Researcher: The target is a MarR family transcriptional regulator from Eubacteriales.

Target sequence: MTIPSTIDSRHAVFGSLFLLSTKLEAIGNDFLDELTVKQWFFLAVLTTFFKEPPTVGQLAAQMGNSHQNVKQLALRLEEKGFIDIRKDTSDRRVLRIVPLEKAQEYEKLHHAKNEIFLKTLFEGFSSTELKKLQDGLASLYENLLQMQGENK

Starting binder sequence: PTREEVEEKWERIKKKHPKTLTSYQIFVLDMQLGLRGKNPEFLEEMDEFLDEFDERLDELDEELDN

Folding the sequences together gives this model.
Amino acid sequence: MTIPSTIDSRHAVFGSLFLLSTKLEAIGNDFLDELTVKQWFFLAVLTTFFKEPPTVGQLAAQMGNSHQNVKQLALRLEEKGFIDIRKDTSDRRVLRIVPLEKAQEYEKLHHAKNEIFLKTLFEGFSSTELKKLQDGLASLYENLLQMQGENK
Amino acid sequence: PTREEVEEKWERIKKKHPKTLTSYQIFVLDMQLGLRGKNPEFLEEMDEFLDEFDERLDELDEELDN
Repeated sequence: MTIPSTIDSRHAVFGSLFLLSTKLEAIGNDFLDELTVKQWFFLAVLTTFFKEPPTVGQLAAQMGNSHQNVKQLALRLEEKGFIDIRKDTSDRRVLRIVPLEKAQEYEKLHHAKNEIFLKTLFEGFSSTELKKLQDGLASLYENLLQMQGENK
Repeated sequence: PTREEVEEKWERIKKKHPKTLTSYQIFVLDMQLGLRGKNPEFLEEMDEFLDEFDERLDELDEELDN
């Protein structure tokens, strides 16, 4: 008796990205205190990439997300006291995002818990397996950037 | 800078600032550097990325010193 077929790894990986994204978001939203995964990522990018308070557009570009989605995340985070949304002094149509003390306090409080989450998520992976996965994801990401920029 | 030089600088910054570098910063910078593959079709974009990333690392190092 022979096993007549193999799965197509392209289909397996492509479909798995959607399933994993959904599962990670659900688990992460339950895990994070007060924040959703997307709100956490917003704060991570905001506090990492910008020496000066970014515009909504600058932050959206760094997050790989639309201006409208980032503005909605900002509004929710402002309500929760993590950021302040201010009009730019030279162009009133421009909104700037200022991180507040609560964003830093949240990170300090949850650092150890977040490290345990990552350790659990990658339990059973060798360093070599993680590196191969990282390289594959990097290749896919670069292909997506090419498809996005060169189709214009 | 070469990719190896940028990776070494990032490792030095992580070791230099063990209590002030946040998990936000570690996550985002690890992710951005790690998502840049070695695909030869992107060599020019890789050079530009490495220049910008290296500059951001210098800024971060300075910020964490203050």

Modeller: All structures and effects discussed here are computed predictions, and no binding has been measured.

Researcher: The first step changes the binder's R to Q at position 36. What happens?

Modeller: The predicted effect is neutral, so the starting design remains the baseline. In helix 2, R36 only grazes the target's A138 and E142, and glutamine keeps just the light touch on A138. Elsewhere, the binder's Y24 picks up the target's A103. The positive charge seems to contribute little here.

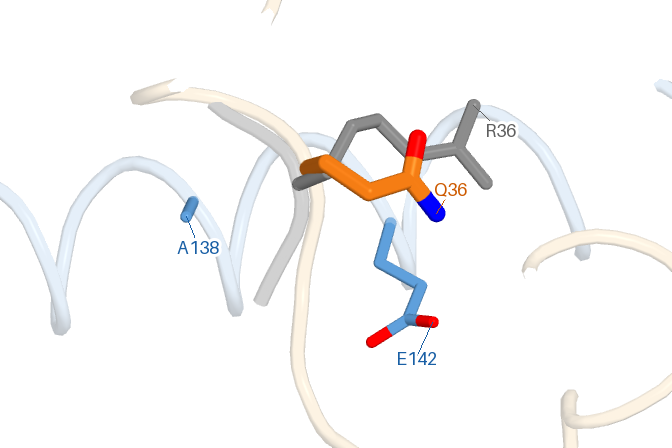
R to Q at position 36 near A138 and E142, with the old side chain gray, the new one orange and the target's residues blue. Only one of the repeated predictions is pictured each time, with dashes for its possible hydrogen bonds; the text counts only contacts that most of the models share.

Researcher: What about Y to R at position 24, also in helix 2?

Modeller: That has a negative predicted effect, and Y24 stays. The tyrosine lies against the target's W40, L43, A44, T47 and E107, whereas the arginine variant cannot be placed reliably. This largely nonpolar patch probably suits a flat ring better than a flexible, charged chain, even with a glutamate nearby.

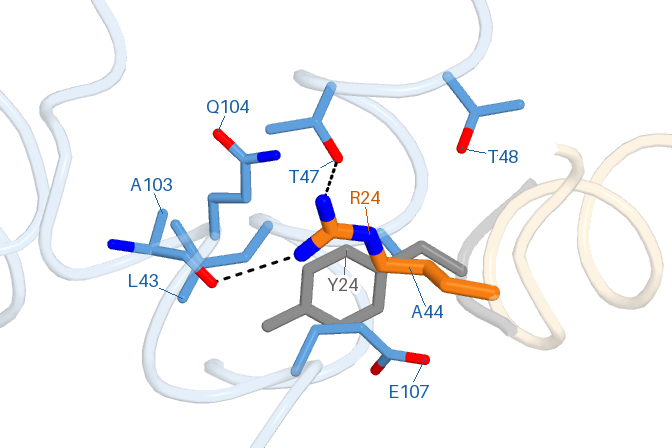
Y to R at position 24, with the target's L43, A44, T47 and E107.

Researcher: And F to Y at position 27?

Modeller: The prediction is essentially unchanged, and the baseline stands. Either ring rests against the target's W40 and F41 from helix 2. The aromatic contact survives, and the added hydroxyl brings no apparent benefit.

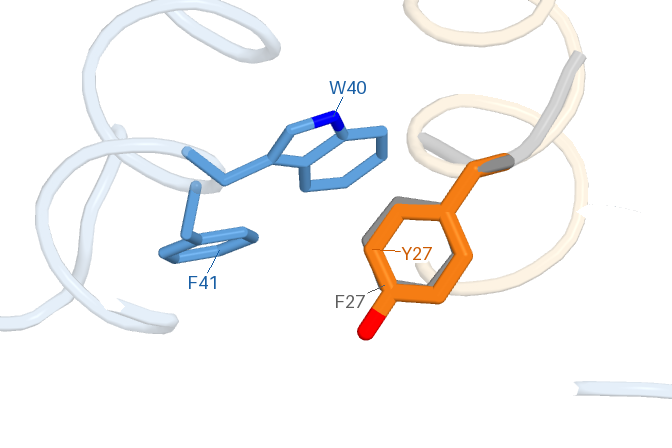
F to Y at position 27, beside the target's W40 and F41.

Researcher: Next is G to I at position 37.

Modeller: The predicted effect is strongly negative, so glycine is kept. At the end of helix 2, the backbone of G37 hydrogen-bonds to the target's E142. With isoleucine, the binder's position becomes uncertain. A branched side chain may crowd this close approach, or disfavor a backbone shape that glycine adopts easily.

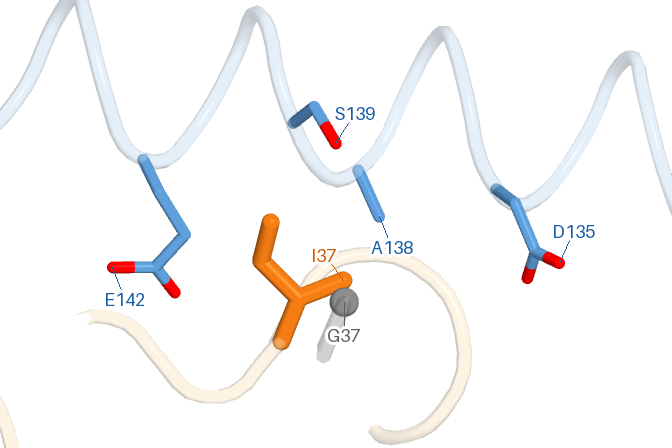
G to I at position 37, near the target's D135, A138, S139 and E142.

Researcher: How does V to D at position 28 fare?

Modeller: It is strongly negative in the prediction and is dropped. V28 sits in helix 2 against the target's A44, V45, T48 and F49, and the aspartate variant has no dependable docking. The likely cost is taking a carboxylate out of water and pressing it onto a mostly hydrophobic surface.

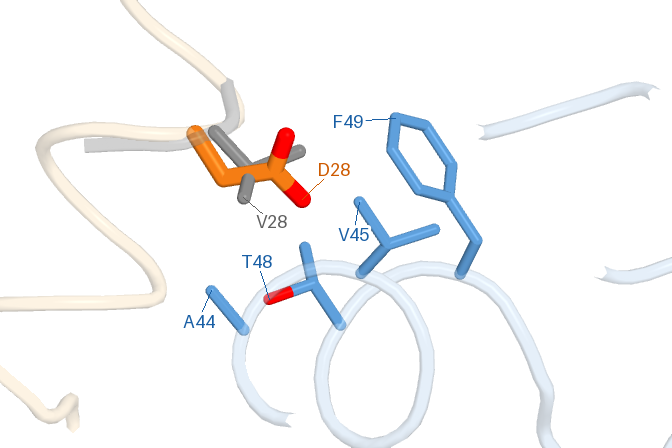
V to D at position 28, overlaid on the baseline pose with the target's A44, V45, T48 and F49.

Researcher: What does K to A at position 38 do?

Modeller: Its predicted effect is negligible, leaving the baseline as it is. This loop lysine only brushes the target's E142, and alanine brushes D135 and A138 instead. Neither makes a firm contact, which may explain the tolerance.

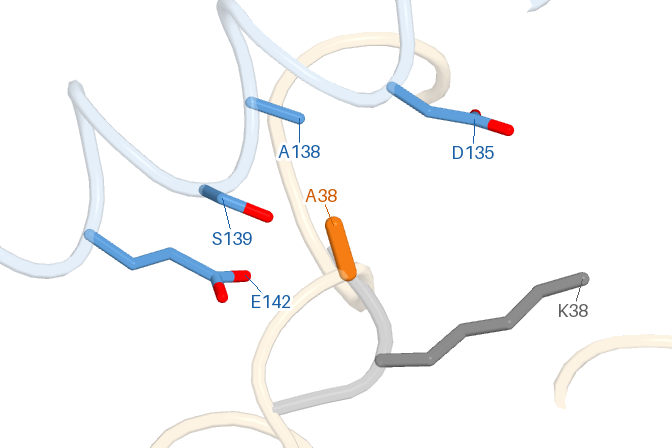
K to A at position 38, with the target's D135, A138, S139 and E142.

Researcher: And L to A at position 35?

Modeller: Here the predicted effect is negative, so leucine remains. L35 reaches from helix 2 to the target's L137 and Y141, while the alanine variant is not placed with any certainty. A methyl group is presumably too short to cover that hydrophobic patch.

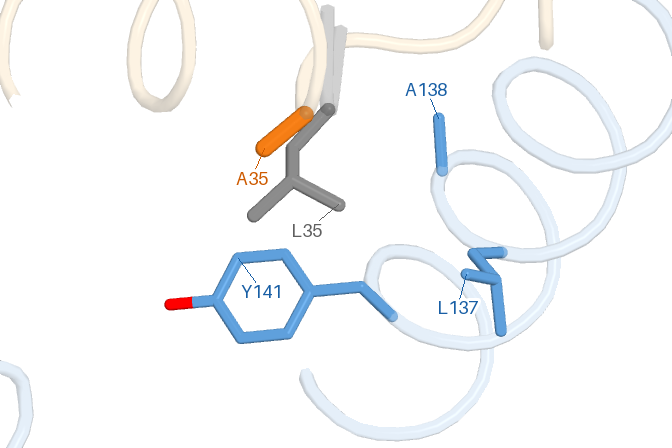
L to A at position 35, facing the target's L137, A138 and Y141.

Researcher: The next step is L to K at position 29.

Modeller: A large negative effect is predicted, and the edit is set aside. L29, in helix 2, leans on the target's T48. Lysine leaves the complex without a reliable arrangement. That modest contact hardly explains so large a loss, though a charge bordering the hydrophobic interface may be unfavorable.

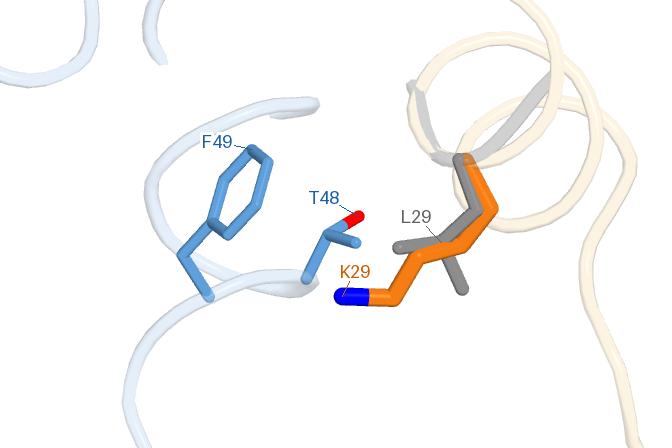
L to K at position 29, overlaid on the baseline pose with the target's T48 and F49.

Researcher: What about Y to W at position 24?

Modeller: The predicted effect is positive, and this becomes the baseline. Tryptophan keeps the tyrosine's contacts with the target's W40, L43, A44, T47 and E107 and extends to A103 and Y106. Its larger ring system probably fills the site more completely. Elsewhere, the binder's K38 gains a salt bridge to the target's D135, while the binder's V28 loses touch with V45.

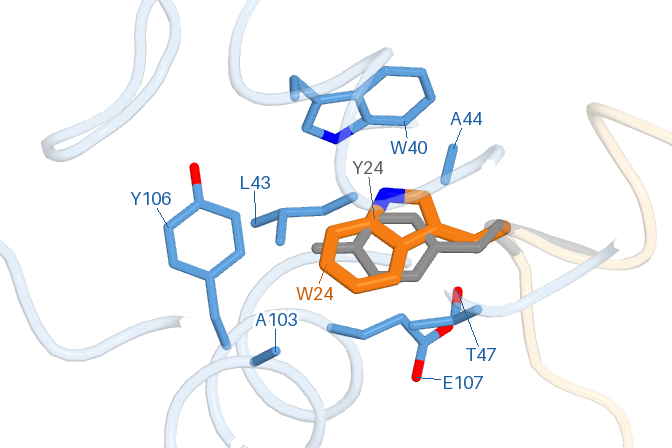
Y to W at position 24, among the target's W40, L43, A44, T47, A103, Y106 and E107.

Researcher: Now a combination in helix 2: S to T at position 23, V to S at 28 and G to V at 34.

Modeller: Together they have a strongly negative predicted effect, and none is kept. In the baseline, S23 hydrogen-bonds to the target's E107 through backbone and side chain and rests against H111. V28 covers the target's A44, T48 and F49, and G34 skims Q134 and A138. The variant's placement is unreliable. Serine may give up hydrophobic contact, and threonine or valine may crowd its neighbors, but these effects cannot be separated.

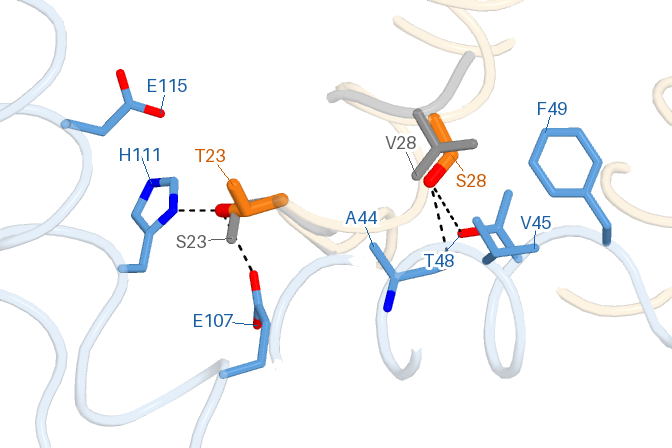
V to S at position 28 and S to T at 23, with the target's A44, T48, F49, E107 and H111.

Researcher: What follows from Q to E at position 25?

Modeller: The prediction shows a large negative effect, so Q25 stays. Both residues touch the target's T48 from helix 2, so the contacts do not explain it. Glutamate has nearly the same shape, which points tentatively to its charge or to the loss of the amide's hydrogen-bond donor.

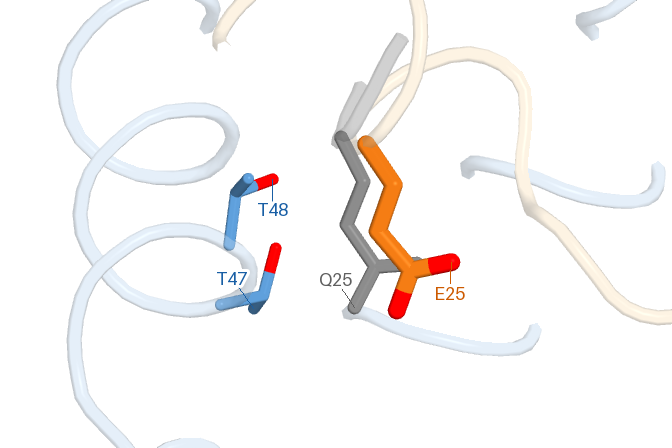
Q to E at position 25, next to the target's T47 and T48.

Researcher: And W to K at position 24?

Modeller: Strongly negative is the predicted effect, and tryptophan is retained. Its broad contact, from the target's W40 and L43 across to Y106 and E107, gives way to an uncertain pose. As with arginine, a charged chain seems a poor substitute for an aromatic face.

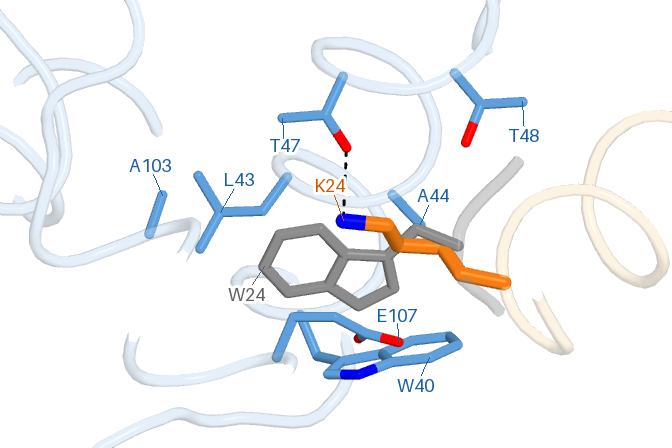
W to K at position 24, with the target's W40, L43, A44, A103 and E107.

Researcher: This step combines I to T at position 26, V to I at 28 and Q to N at 32, all in helix 2.

Modeller: The predicted effect is positive, and all three enter the baseline. Isoleucine keeps valine's contacts with the target's A44, T48 and F49 and also reaches F41 and V45. Position 32 touches the target's F49 before and after, while position 26 has no consistent contact either way. Fuller hydrophobic packing at 28 is a plausible reason, but no variant tests that edit alone.

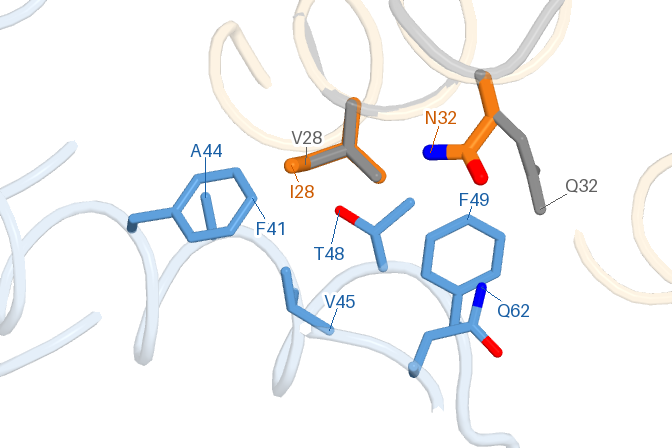
V to I at position 28 and Q to N at 32, with the target's F41, A44, V45, T48 and F49.

Researcher: What about T to Y at position 22, W to D at 24 and I to R at 28?

Modeller: This set is predicted to be strongly negative and is discarded. The loop residue T22 lies against the target's E107, while W24 and I28 cover the nonpolar stretch from W40 to F49. No trustworthy pose emerges for the variant. Charges at 24 and 28 are likely culprits, given the earlier single edits, though the tyrosine may contribute too.

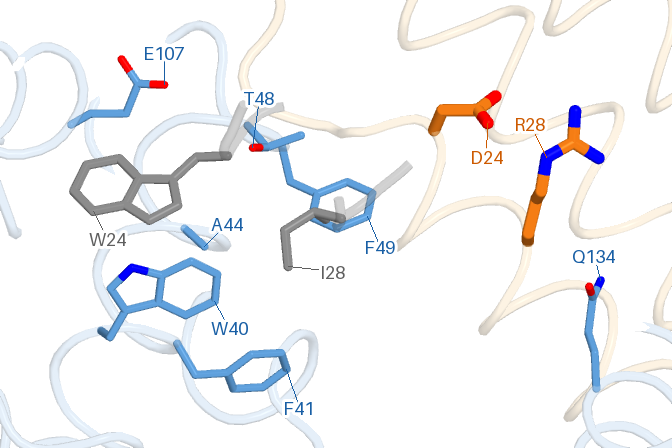
W to D at position 24 and I to R at 28, overlaid on the baseline pose with the target's W40, F41, A44, F49 and E107.

Researcher: Next come W to F at position 24, G to K at 37 and F to N at 42.

Modeller: Their joint predicted effect is strongly negative, and the baseline holds. Before the edits, W24 fills its site, G37's backbone bonds to the target's E142, and F42 in helix 3 lies against the target's E142 and Q146. Afterwards the docking is uncertain. A smaller ring, a side chain replacing glycine and a lost aromatic contact could each matter, so phenylalanine at 24 cannot be judged separately.

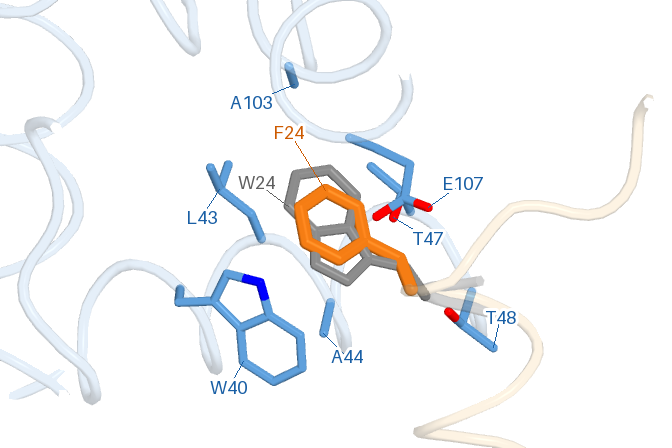
W to F at position 24, with the target's W40, L43, A44, A103 and E107.

Researcher: And F to W at position 27, G to F at 34 and N to K at 39?

Modeller: The predicted effect is again large and negative, so these are left out. F27 meets the target's W40 and F41, G34 passes close to Q134 and A138, and the backbone of loop residue N39 bonds to E142. The variant finds no convincing position. Extra bulk may keep the surfaces apart, although no single edit can be blamed.

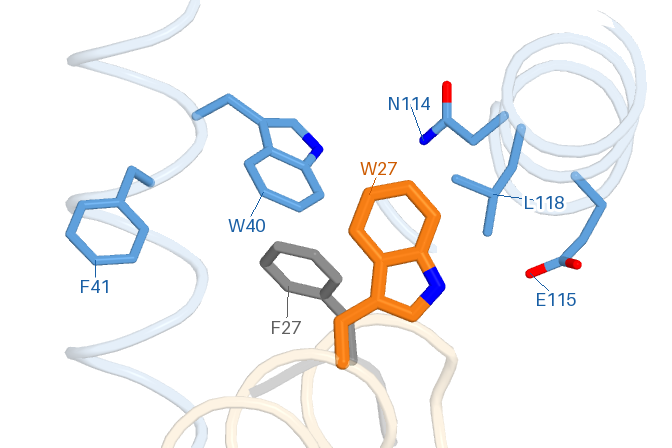
F to W at position 27, near the target's W40, F41 and L118.

Researcher: What does D to A at position 58 do?

Modeller: It has a positive predicted effect and joins the baseline. Neither residue makes lasting contact with the target from this spot in helix 3, so the gain has no direct explanation. Alanine favors helices and may steady this one. Contacts do shift elsewhere. The binder's K38 and N39 gain hydrogen bonds to the target's S139 and E142, respectively, and the binder's F49 meets the target's F49. Meanwhile, the binder's N32 leaves the target's F49, and both R36's salt bridge and G37's backbone bond to the target's E142 disappear.

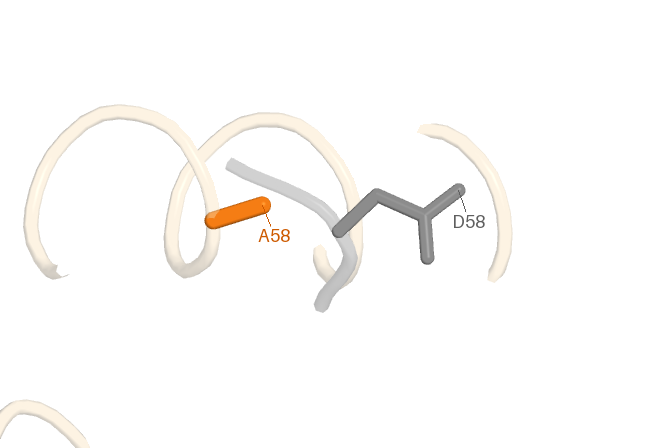
D to A at position 58, with the old binder laid onto the new pose and no target residue near enough to draw.

Researcher: How about Q to L at position 25?

Modeller: The predicted effect is strongly negative, and glutamine stays. In this baseline, Q25 hydrogen-bonds to the backbone of the target's T47 and touches T48. The leucine variant cannot be docked reliably. Neither leucine nor glutamate can donate a side-chain hydrogen bond, which could account for both results.

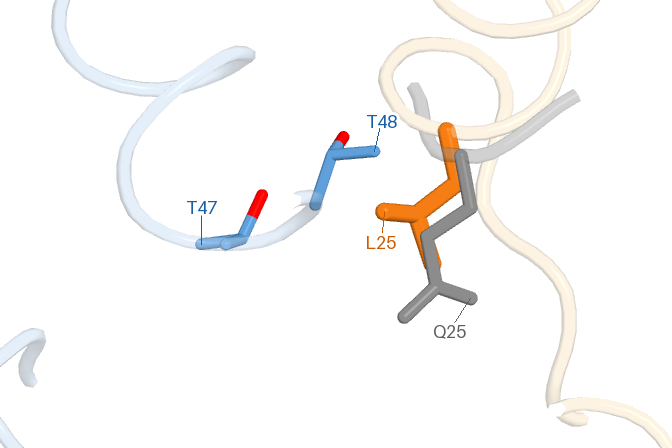
Q to L at position 25, beside the target's T47 and T48.

Researcher: And E to D at position 59?

Modeller: The predicted effect is about neutral, so E59 is kept. It forms a salt bridge from helix 3 to the target's K51, which the shorter aspartate does not maintain. The pairing seems dispensable, perhaps because water competes for charges at the interface's edge.

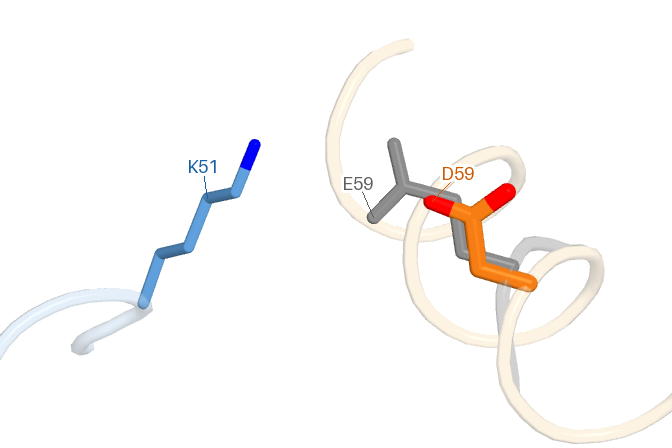
E to D at position 59, with the target's K51.

Researcher: Which design comes out best overall?

Modeller: The one carrying Y to W at position 24, I to T at 26, V to I at 28, Q to N at 32 and D to A at 58. Its predicted improvement over the start is large, and its interface is modelled with confidence.

Final binder sequence: PTREEVEEKWERIKKKHPKTLTSWQTFILDMNLGLRGKNPEFLEEMDEFLDEFDERLAELDEELDN

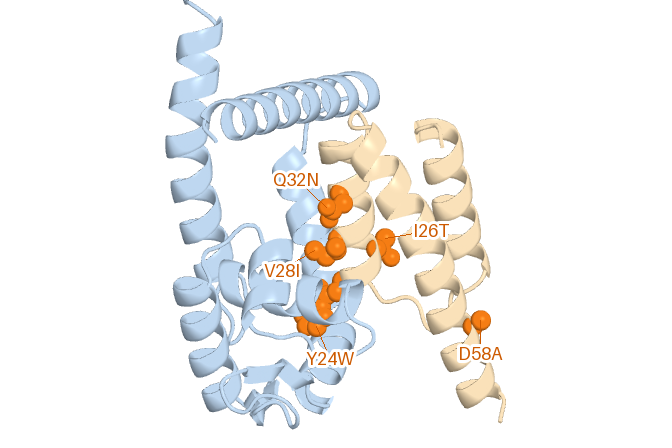
The whole final complex, with the target pale blue, the binder pale orange and the side chains that differ from the start as orange spheres.

Researcher: So what does this target want from a binder?

Modeller: The predictions favor a hydrophobic face on helix 2. Tryptophan does best among the residues tried at 24, spanning the target's W40, L43, A44, A103 and Y106. Position 28 suits a branched nonpolar residue, with isoleucine covering the target's F41, V45 and F49. Phenylalanine or tyrosine serves at 27, and leucine is preferred at 29, by the target's T48, and at 35, against its L137 and Y141.

Around that core, the predictions favor glutamine at 25, bonding to the target's T47 backbone, glycine at 37 and alanine at 58. Serine at 23 bonds to the target's E107, though it is never varied alone. The charged residues at 36, 38 and 59 appear less important in the designs where they are changed.

The predictions argue against charge at 24, 25, 28 or 29, against leucine at 25, and against shrinking L35 or adding bulk at 37. Bulk at 34 is also suspect, though only from combined edits.